Nanobody mutations against a DUF3806 domain-containing protein

Target, a DUF3806 domain-containing protein from Oceanospirillaceae: MYDFKSQQNFEIWKDKIPQKIDSLKSRLGGAIDFQKSDLDVIQALGNWILESFENISDIKSSPDIWDELSCFLGEVYKAKIDGFWDINLDPNNKSDVYFSVPVVCKEPPVTCPSRTITTHISRKNPDFLIESVKKQMKRFGKL

Starting nanobody (VHH): EVQLVESGGGVVQPGGSLRLSCVASRIDYNLQIVAWYRQTPGNQRDWLATILKRGFATYADSVKGRFTVSRDNAKNTVYLQMNSLRPEDTALYYCRDIVKDYWGQGTLVTVSS

Here is the predicted structure of the unmutated complex.
């Protein structure tokens, strides 16, 4: 889904996160109550994602909603751990599994929202998404 | 290019019923997650109901108990059954596949005595 060619392309992508979250709310607002707390929304999204996508090929074939979900999840991670969005574009470190993929970091190891969503689908556990957020919160003393 | 096609709109008296249908313009596209909206002139589209692939449905409070969304996956069709219609239900009704973000052109429902 992601293949950023420059830091500038990544900064442009970050600047669009609010509009991508608005688009997600437009798609899902009827099924998901975005007025609830971020953790309540993540719990509801965990169920909704498993009901909507049977396997990872289903979401990979729909990159717009995959990106929108990733932006929302990443913003929740960022807020909950006082983290930041980052990307690895170092040509000397292309073996990184997250090379050219947006991640949320406070300190290594990083969290990759787009992979967290595909792992959630493959694990078939409706609580995987909320547990992943809570694990990061516990790691940084926020839970 | 895929568009959705609504049908079944028309003129009905208050207290009446209508059933709307939503299909895809291409036979090779299977509807994913379908939502129904309505719009009156000068206003934004209001969400009414959403139905998942397996048939689970959610509804806006304004239509709960009067409207029912259903699907027949063998016919690749989603329905909106509207009962106990009121003049304020007069609107252009749209279906949307929210996974691919495909919309229909809308079907007009007029509720008047």
């Amino acid at each position: 889904m992601y293949d950023f060619k420059s830091q500038q392309n990544f900064e442009i992508w970050k600047d669009k996160i609010p509009q991508k979250i608005d688009s997600l709310k437009s798609r899902l607002g009827g099924a998901i109550d975005f007025q609830k707390s971020d953790l309540d929304v993540i719990q509801a999204l965990g169920n909704w994602i498993l009901e909507s996508f049977e396997n990872i090929s289903d979401i990979k074939s729909s990159p717009d909603i995959w990106d929108e979900l990733s932006c929302f999840l990443g913003e929740v991670y960022k807020a909950k751990i006082d983290g930041f969005w980052d990307i690895n574009l170092d040509p000397n470190n292309k073996s990184d599994v997250y090379f050219s993929v947006p991640v949320v970091c406070k300190e290594p190891p990083v969290t990759c929202p787009s992979r967290t969503i595909t792992t959630h689908i493959s694990r078939k556990n409706p609580d995987f998404l909320i547990e992943s957020v809570k694990k990061q919160m516990k790691r940084f003393g926020k839970l | 290019e895929v568009q959705l096609v609504e049908s079944g709109g028309g003129v009905v008296q208050p207290g009446g019923s209508l059933r709307l249908s939503c299909v895809a313009s291409r036979i090779d596209y299977n509807l994913q997650i379908v939502a129904w909206y309505r719009q009156t002139p000068g206003n934004q589209r209001d969400w009414l109901a959403t139905i998942l692939k397996r048939g689970f449905a959610t509804y806006a409070d304004s239509v709960k108990g009067r409207f029912t969304v259903s699907r027949d996956n063998a016919k690749n069709t989603v329905y909106l059954q509207m009962n106990s219609l009121r003049p304020e239900d007069t609107a252009l009704y749209y279906c949307r596949d929210i996974v691919k973000d495909y919309w229909g052109q809308g079907t007009l429902v007029t509720v008047s005595s």

The site was largely helical. At one side, the target's Ser26 and Arg27 met the binder's CDR3, which also reached the target's Ser61. At the other, the target's Trp48, Glu51, Ser52 and Glu54 met CDR1 and CDR2. The binder's framework Trp47 rested on target Gly30. Residues are numbered sequentially along each chain, without an antibody scheme.

All structures and outcomes here were computed, and none was measured. Each design was made from and compared with the reference, the best design up to that point, initially the starting nanobody.

1. Ile98Phe changed a CDR3 residue that packed against target Arg27 and hydrogen-bonded to it through the backbone. By the model's reckoning, the variant was a much weaker binder than the reference. It had no reliable placement on the target. A rigid aromatic ring may have been too bulky to let the backbone stay close to that arginine.

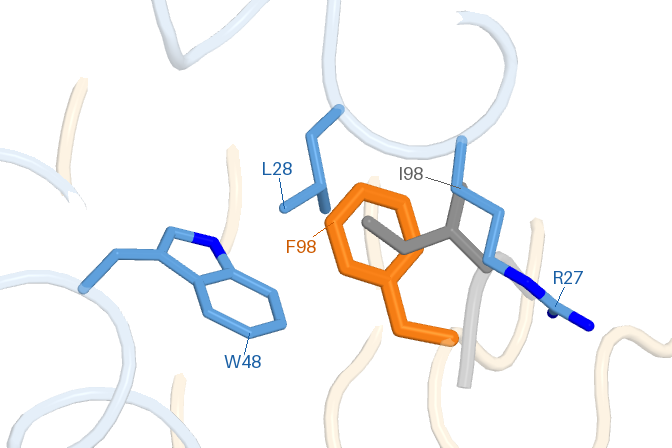
Ile98Phe beside target Arg27, Leu28 and Trp48, with the old side chain gray, the new one orange and target residues blue. These views use one predicted model apiece and draw its polar contacts as dashes; some don't hold up in repeat predictions, and the text doesn't count them.

2. Leu52Tyr/Asp101Glu altered a CDR2 leucine lying against target Glu51 and a CDR3 aspartate lying against target Arg27. Against the target, the variant was predicted to perform worse than the reference. Tyr52 packed and hydrogen-bonded with target Trp48, and Glu101 added a salt bridge to target Arg27. However, position 52 left target Glu51, and binder Ile33 lost target Trp48. The new bonds perhaps failed to repay the disturbed packing.

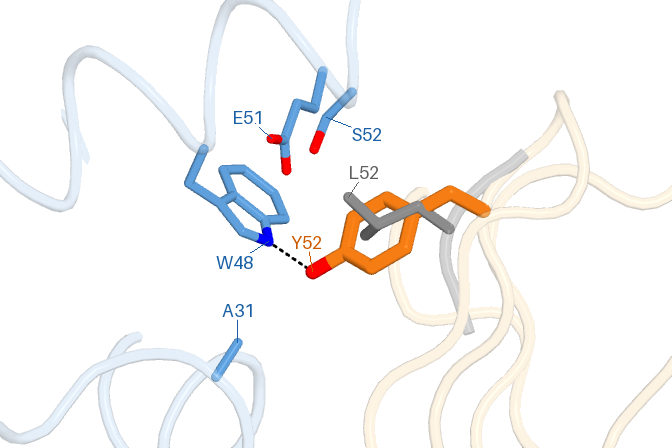
Leu52Tyr with target Ala31, Trp48, Glu51 and Ser52.

3. Ile98Thr put a smaller, polar side chain at the position that packed and hydrogen-bonded with target Arg27. In silico, affinity declined sharply relative to the reference, and no dependable complex emerged. Threonine keeps isoleucine's branching but offers less nonpolar surface. With phenylalanine also disfavored, the position seemed to need both the right size and hydrophobic character.

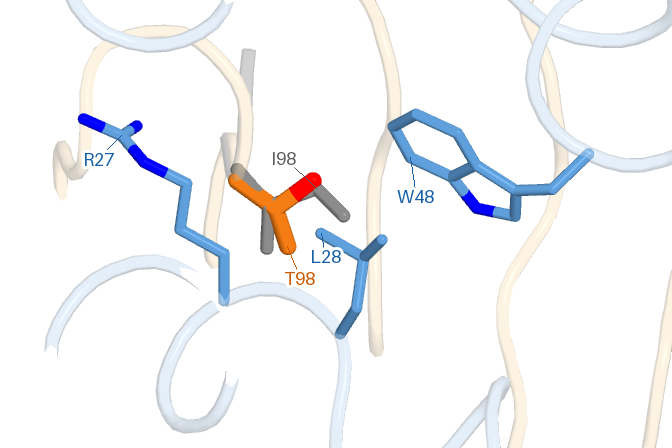
Ile98Thr with target Arg27, Leu28 and Trp48.

4. Arg96Ile/Asp101Ser replaced two CDR3 residues touching target Arg27; Arg96 also hydrogen-bonded to target Ser26 at both backbone and side chain. The model rated the variant a far weaker binder than the reference and could not place it with confidence. Isoleucine's side chain cannot donate hydrogen bonds, a plausible cause, although the serine may have contributed.

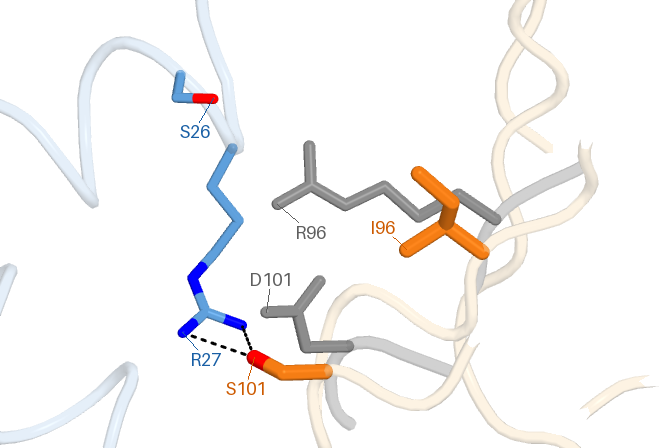
Arg96Ile/Asp101Ser with target Ser26 and Arg27.

5. Ile33Pro/Lys53Leu changed a CDR1 residue packed against target Trp48 and Ser52, and a CDR2 lysine that grazed target Ser52 and Asp58. Predicted performance fell below that of the reference. Pro33 kept only the serine contact, and Leu53 just brushed target Glu51. Binder Leu52 gained packing with target Trp48, and binder Val99 with target Phe53. Either proline's constrained backbone or the lost positive charge could have outweighed these gains.

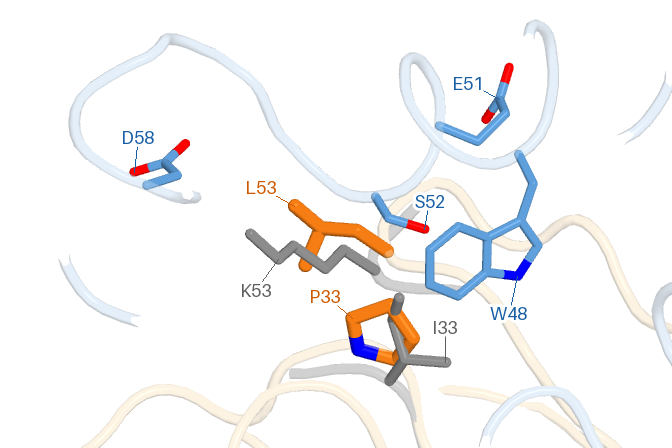
Ile33Pro/Lys53Leu with target Trp48, Glu51, Ser52 and Asp58.

6. Arg54Glu/Lys100His exchanged a CDR2 arginine, salt-bridged to target Glu54, and a CDR3 lysine, hydrogen-bonded to the backbone of target Ser61. Computed affinity dropped far below the reference, leaving the binding geometry uncertain. The first mutation would set like charges together and the second would shorten a hydrogen-bond donor, so either might have been responsible.

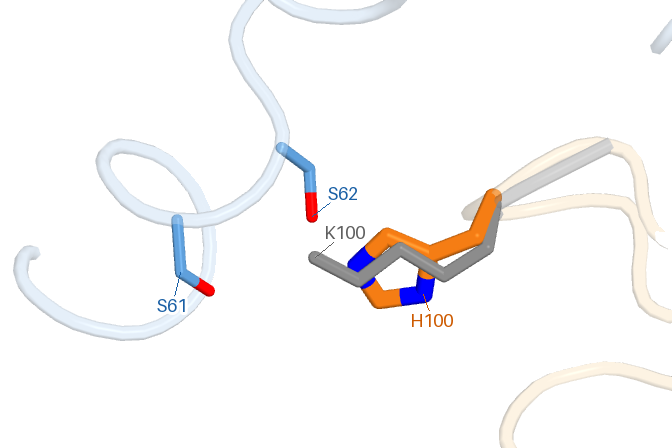
Lys100His with target Ser61 and Ser62.

7. Arg96Phe/Ile98Thr replaced the arginine bonded to target Ser26 and the isoleucine packed against target Arg27. By the model's reckoning, this was a much weaker binder than the reference, with no trustworthy pose. Ile98Thr had already had that effect alone, so little could be learned about the phenylalanine.

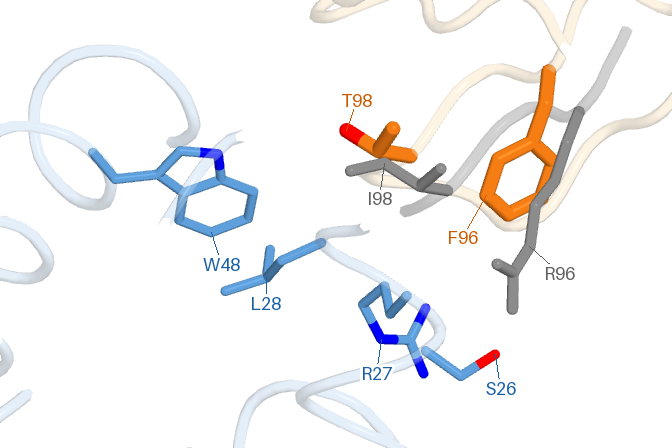
Arg96Phe/Ile98Thr with target Ser26, Arg27, Leu28 and Trp48.

8. Arg96His changed only the residue that hydrogen-bonded to target Ser26 and lay against target Arg27. The variant was expected to perform far worse than the reference, and its position on the target was unresolved. Histidine can donate hydrogen bonds, but it is shorter and usually neutral, and probably could not reproduce arginine's reach.

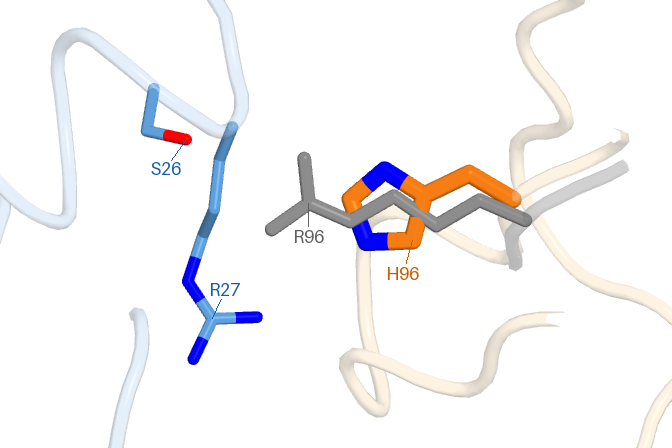
Arg96His with target Ser26 and Arg27.

9. Asn30Arg altered a CDR1 residue with no consistent target contact. In silico, affinity was about on par with the reference. The arginine found no lasting partner either, which presumably explained the indifference to its size and charge. The mutation was not kept.

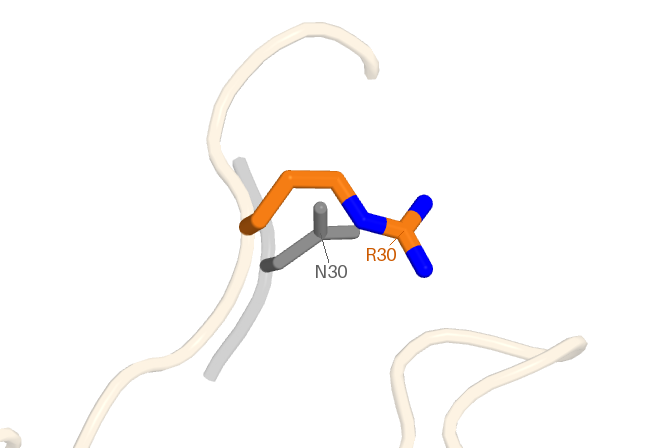
Asn30Arg, with no target residue near enough to be drawn.

10. Arg96Tyr placed an aromatic residue where arginine had engaged target Ser26 and Arg27. The model judged it a far weaker binder than the reference and gave no convincing complex. Every substitution tried here had now fared badly, suggesting a need for arginine's long, flexible chain and multiple donors.

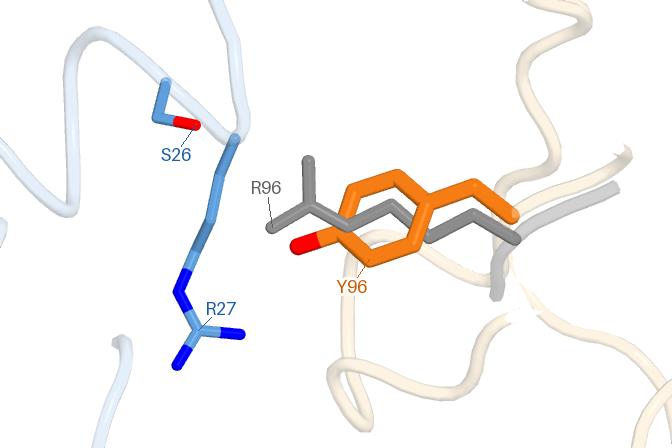
Arg96Tyr with target Ser26 and Arg27.

11. Ile33Tyr/Lys53His replaced the isoleucine against target Trp48 and Ser52 and the lysine at the fringe of target Ser52 and Asp58. Against the target, predicted performance was far worse than the reference, without a settled pose. Tyrosine may have crowded the helix, but its effect could not be separated from the histidine's.

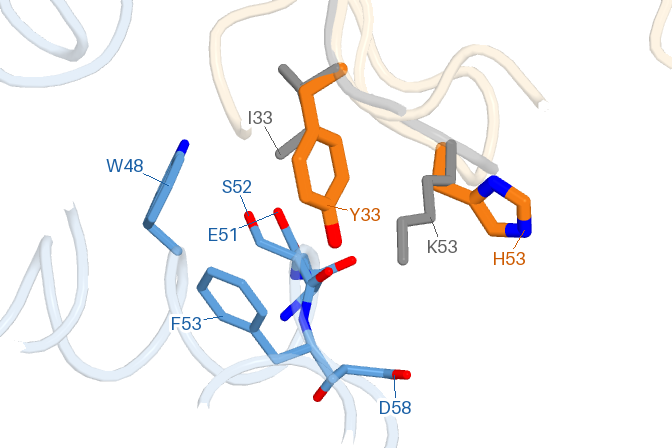
Ile33Tyr/Lys53His laid onto the reference pose, with target Trp48, Glu51, Ser52, Phe53 and Asp58.

12. Lys53Ile/Thr58Gln changed two lightly engaged CDR2 residues, the lysine near target Ser52 and Asp58 and the threonine near target Gly30 and Ala31. Modelled affinity declined relative to the reference. Ile53 only skimmed target Ser52, while binder Gln58 and Trp47 both gained packing with target Ala31. These contacts did not explain the decline, though removing a positive charge near the target's aspartate may have mattered.

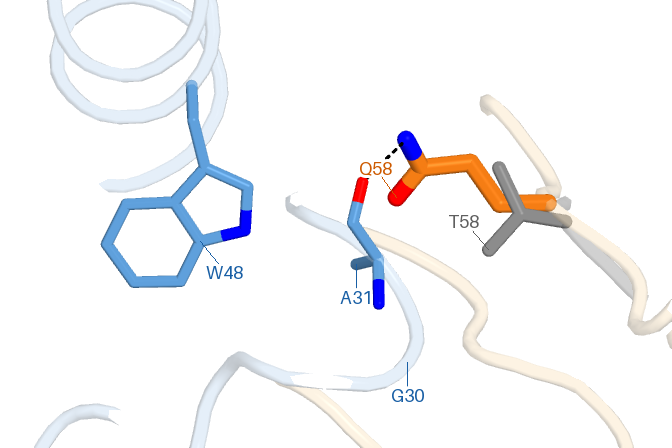
Thr58Gln with target Gly30, Ala31 and Trp48.

13. Lys100Tyr replaced the lysine hydrogen-bonded to the backbone of target Ser61. By the model's reckoning, the variant bound much more weakly than the reference. No reliable arrangement was found. A stiff ring probably could not deliver a donor to that backbone as the flexible lysine had.

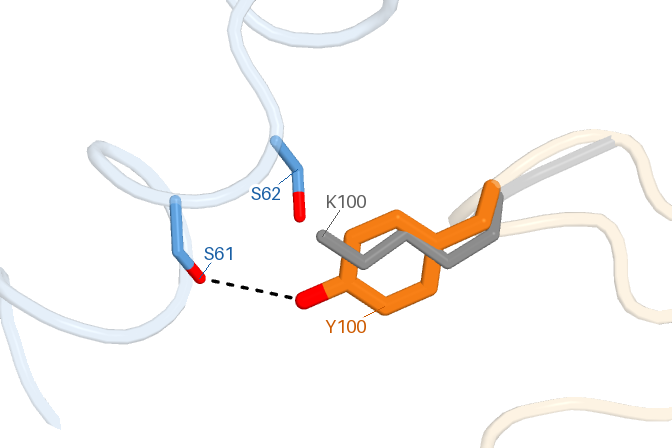
Lys100Tyr with target Ser61 and Ser62.

14. Lys100Arg/Asp101Gly altered the same link to target Ser61 along with the aspartate against target Arg27. The variant was predicted to perform far worse than the reference and could not be placed confidently. Keeping the positive charge at position 100 was insufficient in this pair. Arginine's broader tip may have fitted poorly, or glycine may have loosened the loop.

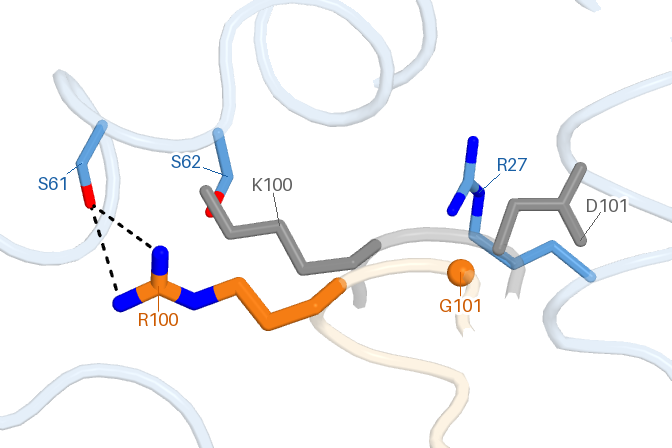
Lys100Arg/Asp101Gly with target Arg27, Ser61 and Ser62.

15. Ile33Asn put an amide where isoleucine had packed against target Trp48 and Ser52. In silico, affinity improved over the reference, and this design became the new reference. Asn33 gave up the packing and hydrogen-bonded to target Ser52. In CDR3, Val99 gained packing with target Phe53, and Lys100 a hydrogen bond to target Ser62. A compact polar group apparently suited the serine hydroxyl better than isoleucine had, and may have let CDR3 settle closer.

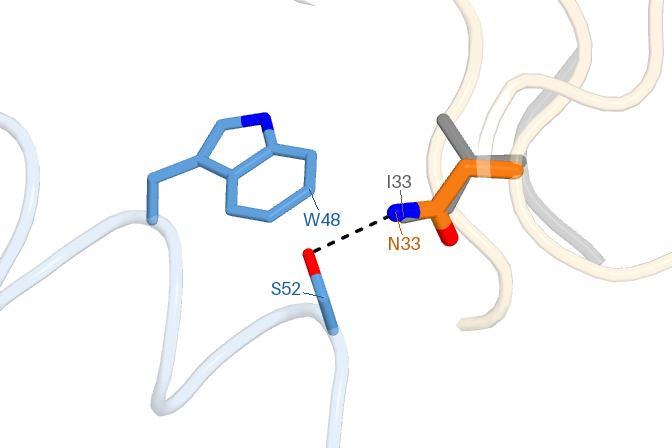
Ile33Asn with target Trp48 and Ser52.

16. Lys100Ser, made with Asn33 in place, shortened a residue that now hydrogen-bonded to target Ser62 and the backbone of target Ser61. The model rated it a weaker binder than the reference. Ser100 made neither bond and only grazed target Arg27. Like the tyrosine result, this pointed to a need for lysine's long, flexible reach.

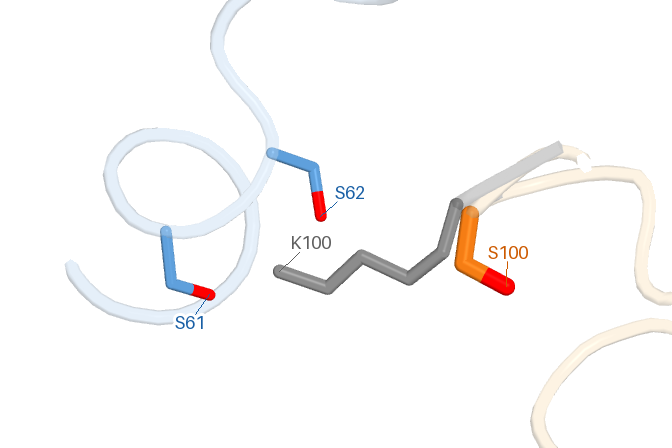
Lys100Ser with target Ser61 and Ser62.

17. Lys53Arg/Arg54Lys swapped two basic CDR2 residues. In the Asn33 reference, Lys53 had no persistent contact and Arg54 only brushed target Leu50 and Glu51. The variant was predicted to perform better and became the reference. Arg53 formed a salt bridge with target Asp58. Lys54 formed one with target Glu54, packed against target Glu51 and hydrogen-bonded to the backbone of target Leu50. Binder Thr58 also gained packing with target Ala31, and binder Lys100 with target Ser62. Net charge was unchanged, so the pair probably helped by positioning its charges better along this acidic surface.

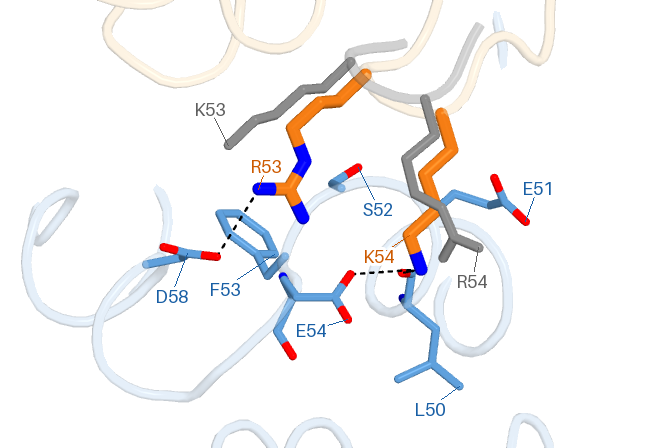
Lys53Arg/Arg54Lys with target Leu50, Glu51, Ser52, Phe53, Glu54 and Asp58.

18. Val99Gly removed a CDR3 side chain packed against target Phe53, at a residue whose backbone hydrogen-bonded to target Arg27. Computed affinity declined steeply relative to the reference. Gly99 made only glancing contact with target Arg27, Ser62 and Ile65. Binder Arg96 lost a hydrogen bond to target Ser26, Lys100 lost its bond to target Ser62, and Lys54 left target Glu51. New packing of binder Trp47 with target Gly29 and binder Lys100 with target Ser61 did not compensate. Valine had probably both supplied nonpolar contact and steadied the loop.

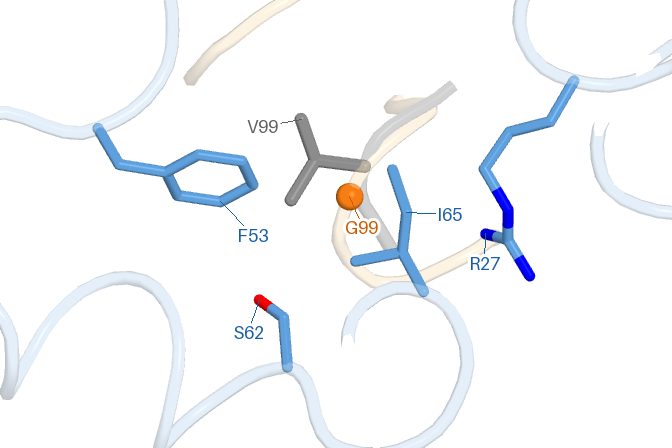
Val99Gly with target Arg27, Phe53, Ser62 and Ile65.

The best design was the seventeenth, carrying Ile33Asn/Lys53Arg/Arg54Lys. It was predicted to bind far better than the starting nanobody, with moderate confidence in its modelled interface.

Final sequence: EVQLVESGGGVVQPGGSLRLSCVASRIDYNLQNVAWYRQTPGNQRDWLATILRKGFATYADSVKGRFTVSRDNAKNTVYLQMNSLRPEDTALYYCRDIVKDYWGQGTLVTVSS

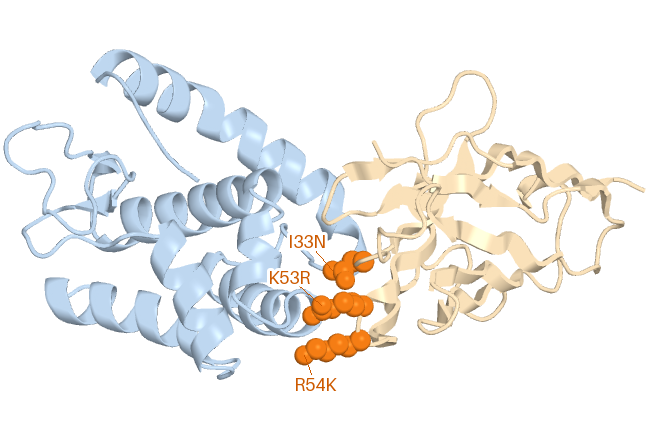
The whole final complex, with the target pale blue, the binder pale orange and side chains differing from the start as orange spheres.

For this target, the predictions favored keeping the CDR3 core intact: arginine at 96 for target Ser26, isoleucine at 98 against target Arg27, valine at 99 against target Phe53, and lysine at 100 for target Ser61 and Ser62. Beside that core, they favored a compact polar asparagine at 33 for target Ser52, and Arg53 with Lys54 facing the target's Asp58 and Glu54. Binder Trp47, Leu52 and Thr58 supplied further packing. The predictions argued against rings at 96, 98 and 100, and against trimming the side chains at 98, 99 and 100. Removing positive charge at 53 or 54 also looked unfavorable, though it was tried only alongside other mutations.